The starting design is a 67-residue minibinder that lays its third helix against a response regulator receiver protein from Halomonas.

Target sequence: MASNRSDVSVFVVDDDASVRRSLLRLLGAAGFQVAVFDAPDHFLDAVRFNKTDSCCLLLDITMPGSSGLLTIERMRQRGIDIPVIALSATDDELTRRMAKRRGAKLFFSKPVDDKALLDAIEWVTALNQNDG

Starting binder sequence: NELSEGELARIRRAKKRAIREGKREVAKASTPKAKLRRVNRVLAKAGLDNEDKFQLQRRFKRYIAAQ

A model of the two together, with the target as the first chain:
Amino acid sequence: MASNRSDVSVFVVDDDASVRRSLLRLLGAAGFQVAVFDAPDHFLDAVRFNKTDSCCLLLDITMPGSSGLLTIERMRQRGIDIPVIALSATDDELTRRMAKRRGAKLFFSKPVDDKALLDAIEWVTALNQNDG
Amino acid sequence: NELSEGELARIRRAKKRAIREGKREVAKASTPKAKLRRVNRVLAKAGLDNEDKFQLQRRFKRYIAAQ
């Protein structure tokens, strides 16, 4: 269990460069270790099976071709057990339900409030919230 | 599909119980970190989905900060 933010790795998959830049800046300044990817395959190729215990994925599920939701399934098939926070350009109930059914821990429509996002990362990684 | 009236009532009762129990647990600890840890244990057992638990946890963060 991580006890400070510098032990937490946050992966970001979003095809929007401005979103990647903004999240890199926000999360880096907040003290997290951050890696950004412009496509699911780049993330999946880079992630090693023995990644840290304290990590999460911010995943844009509205990328073209349903590639975001497919990413969650591909992670399961490969045994990648990283908690997923789904980000969506749309706030439609079907997309939210599909993301949660696939195993996303939380779902937000973009733009996401900065404090809510930082709280969500701490929540899904159990940062400073377990007493051991 | 929309939740039934019965399911909504169950969720409301579970939230009320979690809030009541969480406040009791906050009172048992002296530091904000210890207060939040106790609250998280209540939420883990609350019979709520992840979204509701997360929103209550954020509510408790504000409650603890106001103490």
């Amino acid at each position: 269990m991580a006890s400070n933010r510098s032990d937490v790795s946050v992966f970001v998959v979003d095809d929007d460069a401005s979103v990647r830049r903004s999240l890199l800046r926000l999360l880096g300044a907040a003290g997290f270790q951050v890696a950004v990817f412009d496509a699911p395959d780049h993330f999946l190729d880079a992630v090693r099976f023995n990644k840290t215990d304290s990590c999460c994925l911010l995943l844009d599920i509205t990328m073209p071709g349903s590639s975001g939701l497919l990413t969650i399934e591909r992670m399961r098939q490969r045994g990648i057990d990283i908690p997923v926070i789904a980000l969506s350009a749309t706030d439609d109930e079907l997309t939210r339900r599909m993301a949660k059914r696939r195993g996303a821990k939380l779902f937000f429509s973009k733009p996401v409030d900065d404090k809510a996002l930082l709280d969500a990362i701490e929540w899904v990684t159990a940062l400073n919230q377990n007493d051991g | 599909n929309e939740l039934s009236e019965g399911e909504l009532a169950r969720i409301r009762r579970a939230k009320k119980r979690a809030i009541r129990e969480g406040k009791r647990e906050v009172a048992k600890a002296s530091t904000p970190k210890a207060k939040l840890r106790r609250v998280n244990r209540v939420l883990a057992k609350a019979g709520l989905d992840n979204e509701d638990k997360f929103q209550l946890q954020r509510r408790f963060k504000r409650y603890i900060a106001a103490q």

All structures here are computed, and every effect on binding is a prediction drawn from them, not a measurement.

On binder helix 3, F54 rests among L106 and F108 on a target strand and D119, A120 and W123 on a target helix. The binder's K53 and Q57 also lean on W123. Further along, binder R58 lies against target A116 and forms a salt bridge with D119, while binder K61 pairs with both D119 and E122. From binder helix 2, R37 and N40 reach Q129 in a target loop, N40 through a hydrogen bond.

Each mutant is made from the current lead, the best design so far, and is compared with it. Mutation names always refer to the binder.

We begin with K33A. Its predicted effect on target engagement is about neutral. The lysine, on helix 2, only grazes target N128, and the alanine makes no lasting contact, so there seems to have been little to lose. The starting design remains the lead.

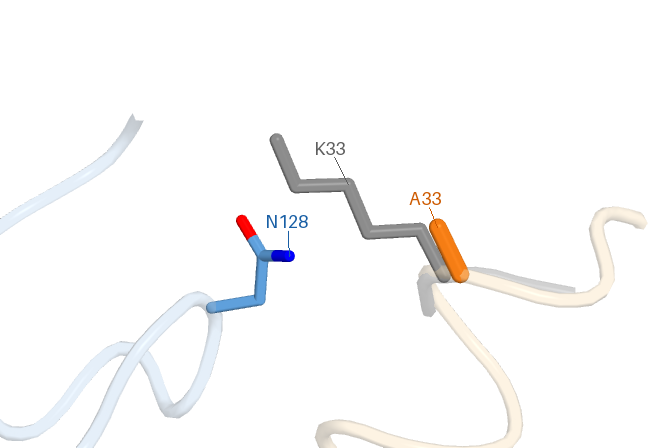
K33A near target N128, with the old side chain gray, the new one orange and target residues blue. Each close-up shows one of several predicted models, with close polar atoms joined by dashes; the text follows the consensus of the predictions, so the two can differ.

E51D+F54H, compared with the current lead, is predicted to reduce affinity. Both positions are on helix 3, where E51 brushes target K100, L106 and F107, and F54 fills the largely nonpolar patch beside W123. The mutant cannot be placed reliably, so its contacts are unknown. A smaller, polar histidine plausibly suits that patch less well, but the shortened acid may contribute. Neither mutation is kept.

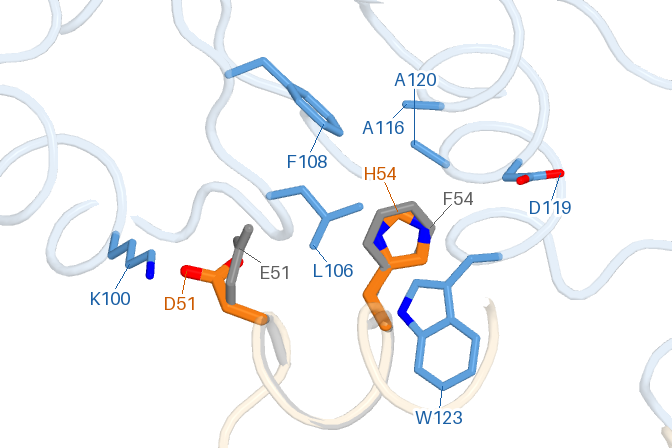
E51D+F54H laid onto the earlier design's pose, with target K100, L106, F108 and W123.

Introduce F54M and the models give a large decline in binding. No dependable bound arrangement emerges, and this time a single mutation is responsible. Methionine is hydrophobic but flexible and without a ring, which suggests that the surface formed by target L106, F108, A120 and W123 needs the shape of phenylalanine as well as its greasiness. F54 stays.

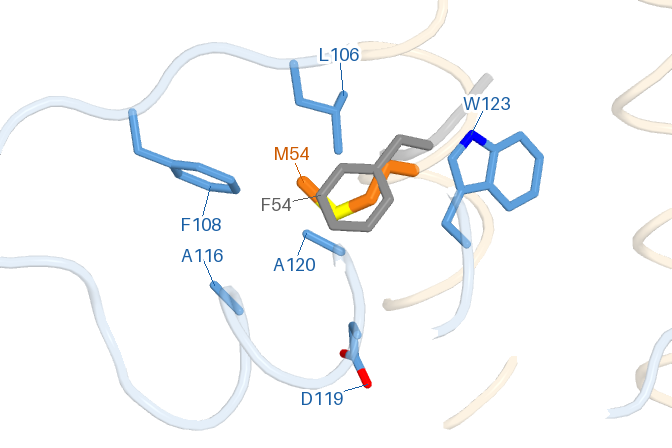
F54M among target L106, F108, A120 and W123.

Following R41Y+N50I, the binder is expected to bind less tightly. R41, on helix 2, has no steady contact, while N50, on helix 3, lightly touches target K105, L106 and W123. The mutant's placement is uncertain. Replacing an amide with a branched hydrocarbon may be unfavorable beside a lysine, but the pair does not isolate that change. Both mutations are dropped.

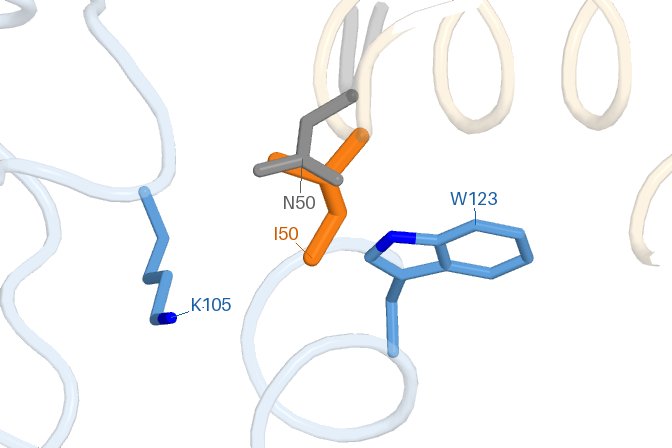
N50I beside target K105 and W123.

For R41H, modeled engagement is comparable to that of the current lead. Neither arginine nor histidine holds on to the target from this position, consistent with a side chain outside the working interface. The lead is unchanged.

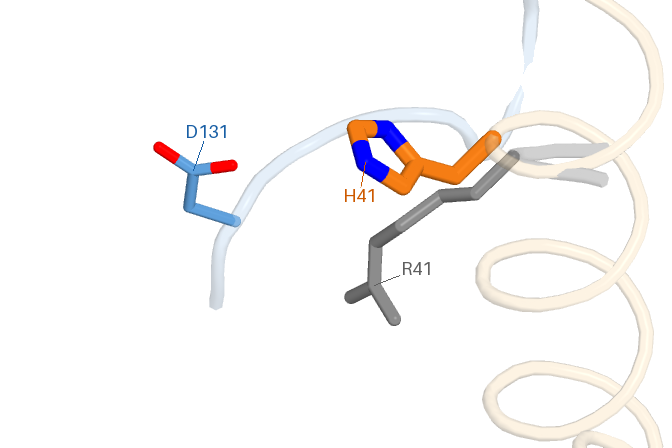
R41H with target D131.

L8E+N50Y is predicted to enhance affinity. Position 8, on helix 1, stays clear of the target with either side chain. At position 50, the asparagine's glancing contacts give way to a tyrosine lying firmly against target K105, L106, W123 and V124, although binder R37 loses touch with Q129. The broader contact is a plausible source of the gain, but L8E is not tested separately. Both mutations enter the new lead.

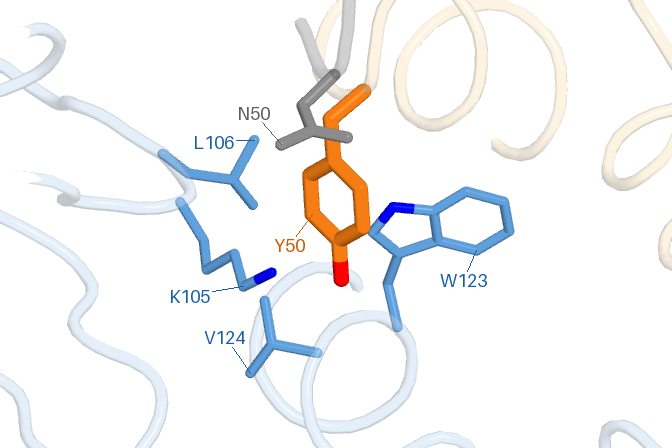
N50Y with target K105, L106, W123 and V124.

With N40L+F54L, we get a steep decline in computed binding. In the lead, N40 only skims target W123 and Q129, whereas F54 keeps its full seat on the hydrophobic patch. The mutant has no trustworthy docked position. Leucine probably cannot cover the area that the ring does, in line with the methionine result, though losing the amide at 40 may add to the cost. We keep the lead.

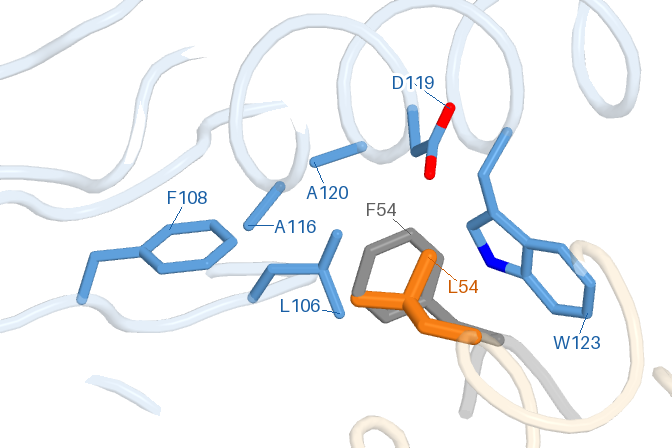
F54L with target L106, F108, A120 and W123.

After K53A+R58H, the binder is expected to hold the target far less tightly. A53 still touches target W123, as the lysine did. H58 keeps contact with target A116, but offers D119 a hydrogen bond in place of the arginine's salt bridge. Histidine is shorter and mostly uncharged, so the lost charge pairing is a likely cause, with the trimming of K53 a possible second. Neither is adopted.

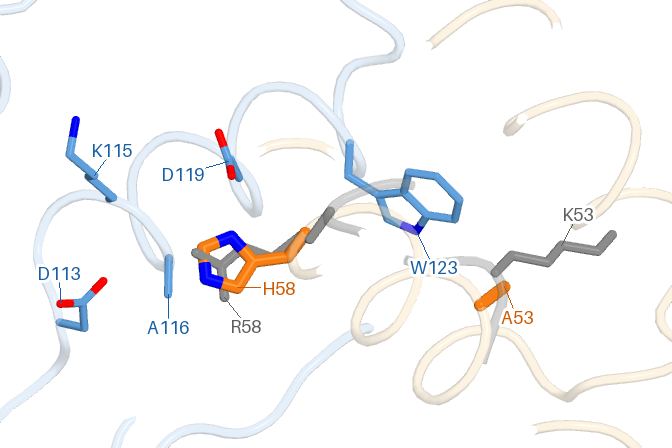
K53A+R58H with target A116, D119 and W123.

The predicted effect of Y50L+A66S is sharply reduced engagement. A66, near the end of helix 3, has no regular contact, while Y50 lies across target K105, L106, W123 and V124. The models cannot settle on a complex for the mutant. Like isoleucine earlier, leucine leaves position 50 without a polar group, which may matter here, although A66S cannot be excluded. The pair is set aside.

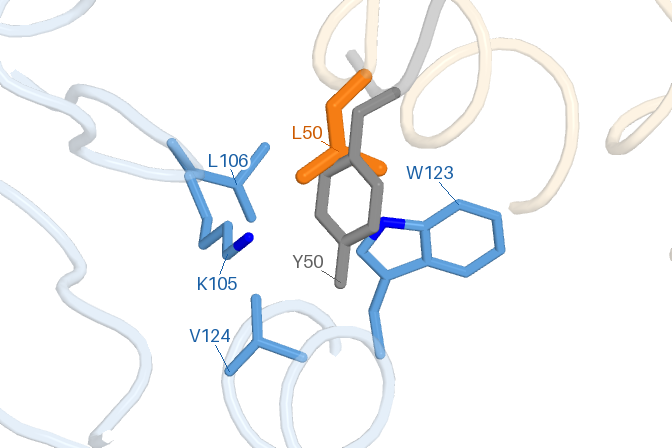
Y50L with target K105, L106, W123 and V124.

R58K+K61F, set against the current lead, is predicted to lower affinity greatly. The original residues form the salt bridges to target D119 and E122, and no reliable pose shows what replaces them. Lysine keeps the charge at 58 but lacks arginine's reach and forked hydrogen-bonding group, while phenylalanine at 61 cannot pair with an acid. Either could be costly, and the lead stands.

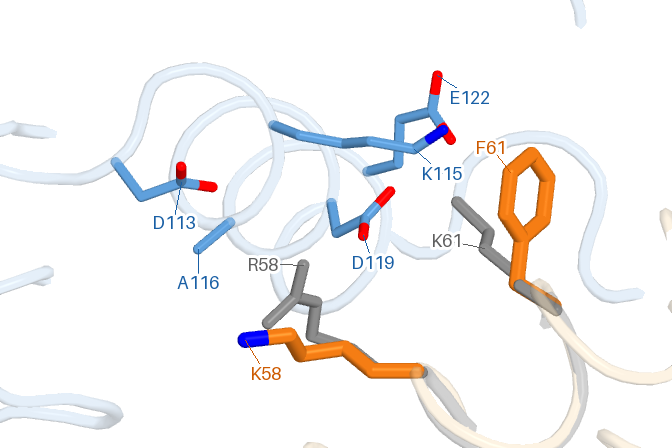
R58K+K61F laid onto the earlier design's pose, with target A116, D119 and E122.

Make R38E+F54L and the result is a large drop in modeled binding. R38, on helix 2, makes no persistent contact, and the mutant's position on the target is unresolved. F54L has now fared badly with different partners, which points toward loss of the ring beside target F108 and W123, though the charge reversal at 38 could also count. Neither mutation goes forward.

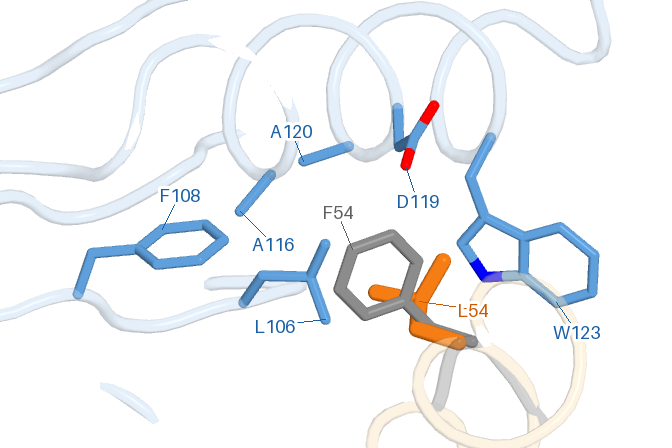
F54L laid onto the earlier design's pose, with target L106, F108, A120 and W123.

Following R38I+K61E, the binder is expected to bind much more weakly. R38 is away from the interface, but K61 bridges target D119 and E122. A glutamate there would face acids with a negative charge of its own. Repulsion is a reasonable inference, although there is no dependable model of this complex and R38I is not separated out. The lead is retained.

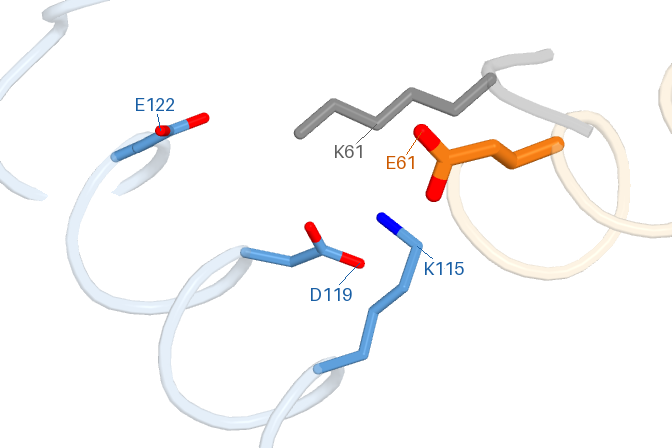
K61E with target K115, D119 and E122.

For L43V+R58Q, predicted engagement is reduced. On helix 2, V43 gains a faint contact with target W123 that the leucine lacked. Q58 touches and hydrogen-bonds to target D119, but gives up the salt bridge and the contact with A116. Binder K61 also loses its bridge to E122, while binder Y50 gains a hydrogen bond to the W123 backbone. The new contacts apparently do not repay the lost charge pairs, and both mutations are discarded.

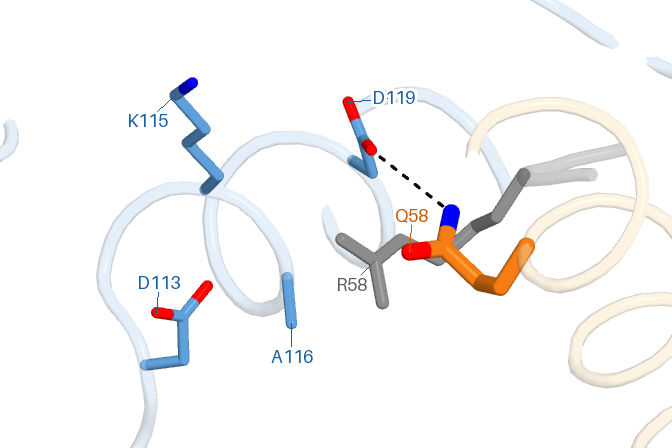
R58Q with target A116 and D119.

Y50F+E51K is predicted to weaken affinity severely. In the lead, Y50 covers the area around target K105 and W123, and E51 rests on L106. The mutant cannot be positioned with confidence. Phenylalanine keeps the ring but removes the hydroxyl, while lysine at 51 brings positive charge toward target R96 and K100. Both are plausible liabilities, and neither change is kept.

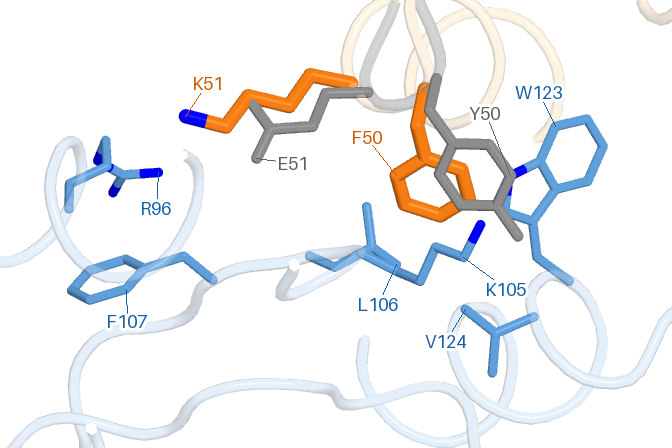
Y50F+E51K laid onto the earlier design's pose, with target R96, K105, L106 and W123.

Introduce E51D+K61M and computed binding falls a long way. No convincing pose is found. Aspartate shortens the side chain that reaches target L106, and methionine, though roughly lysine's size, has no charge to offer D119 and E122. Each position has also changed in other weaker mutants, so we cannot divide the blame. The lead stays.

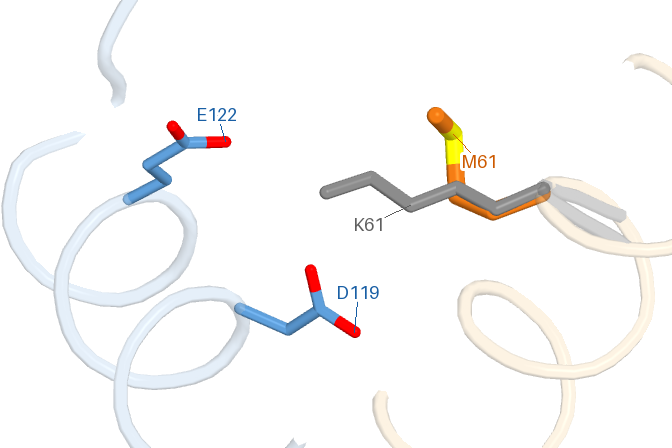
K61M laid onto the earlier design's pose, with target D119 and E122.

With R41Y+Y50E, the binder is expected to bind about as tightly as the current lead. Position 41 remains out of contact. E50 loses the tyrosine's contacts with target L106 and V124, but still lies against K105 and W123 and adds a hydrogen bond to W123. A polar interaction seems able to stand in for some of the ring's coverage. The tolerance of R41Y here also casts more suspicion on N50I in the earlier pair. The lead does not change.

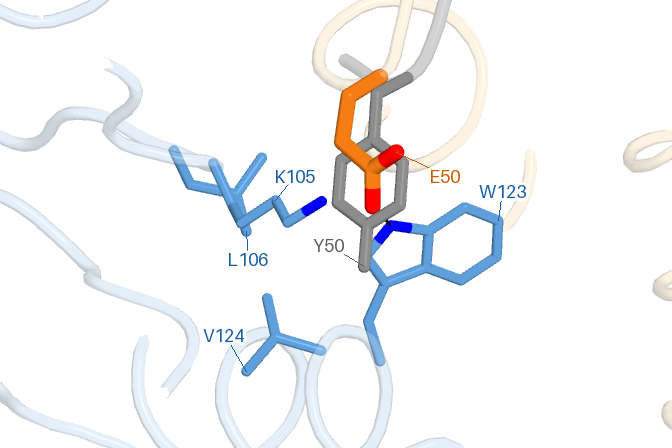
Y50E with target K105, L106, W123 and V124.

The modeled effect of Q57Y is improved engagement. Both glutamine and tyrosine lie against target W123 from helix 3, but an aromatic ring offers the tryptophan a broader, more rigid partner. Other binder residues adjust: N40 gains a hydrogen bond to W123 and Y50 gains one to K105, while Y50 leaves L106 and V124, and E51 leaves L106. The gain belongs to this single mutation, whether through the ring itself or those shifts. Q57Y joins the lead.

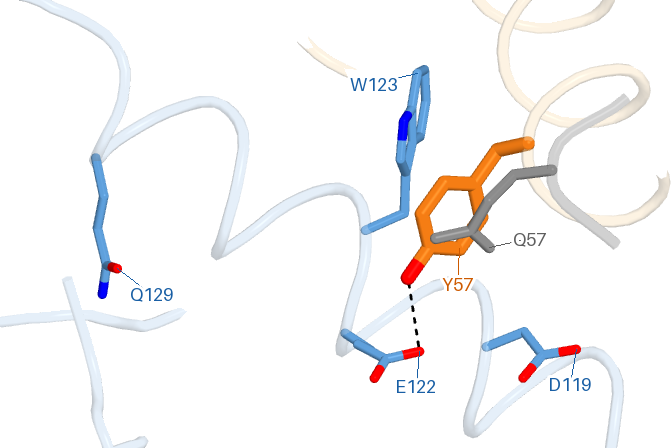
Q57Y with target D119, E122, W123 and Q129.

P32A+Y50N, compared with the current lead, is predicted to raise affinity. Position 32, on helix 2, has no steady contact before or after. Y50 hydrogen-bonds to target K105 and rests against K105, W123 and L127. The restored asparagine keeps the W123 contact and bonds to the K105 backbone, and binder R37 regains Q129. These contacts do not clearly explain the gain. A compact amide may fit better now that Y57 is present, or alanine may alter helix 2 favorably. Both mutations are carried forward.

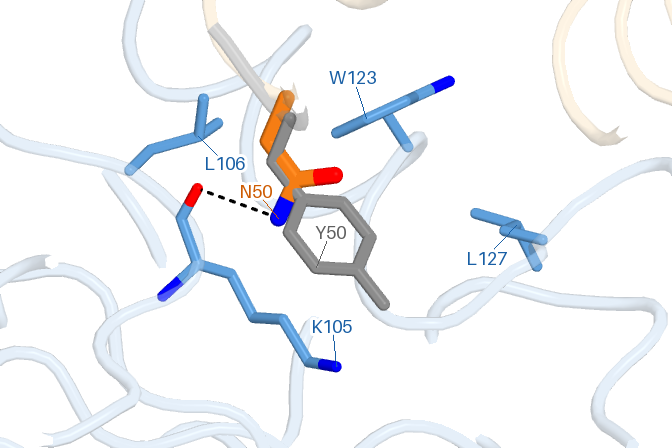
Y50N with target K105, L106, W123 and L127.

This mutant is the best design overall, and it is predicted to bind far better than the start. With position 50 back to asparagine, its net changes are L8E+P32A+Q57Y.

Final binder sequence: NELSEGEEARIRRAKKRAIREGKREVAKASTAKAKLRRVNRVLAKAGLDNEDKFQLYRRFKRYIAAQ

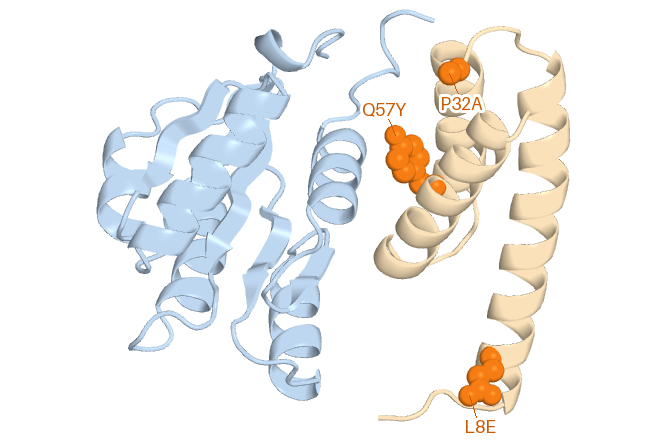
The whole final complex, with the target pale blue, the binder pale orange and side chains that differ from the start as orange spheres.

The final interface is modeled with confidence, and the predictions favor a binder that presents helix 3 to the target's hydrophobic patch and neighboring acids. At its center they favor phenylalanine at binder position 54, against target L106, F108, A120 and W123. Methionine alone is very costly there, and mutants carrying leucine or histidine also fall back. Tyrosine is favored at 57, where it joins binder K53 against W123 and, in the final model, hydrogen-bonds to E122.

Target D119 and E122 call for long, positively charged side chains, arginine at binder position 58 and lysine at 61. Every mutant that changes either is predicted to be weaker, though each carries a second mutation. At binder position 50, the predictions favor a side chain that can hydrogen-bond near target K105 and W123: asparagine, tyrosine and glutamate all appear in competitive designs, while isoleucine, leucine and phenylalanine appear only in weaker ones.

Around the rim, the final model pairs binder D49 with target K100 and binder E51 with target R96. Binder N40 hydrogen-bonds to W123, and binder K33 and R37 touch the loop at N128 and Q129. Positions 33 and 41 appear tolerant of change. What the predictions advise against is replacing the ring at 54, removing or reversing the positive charges facing D119 and E122, placing a purely nonpolar residue at 50 and, more tentatively, shortening or reversing the acid at 51.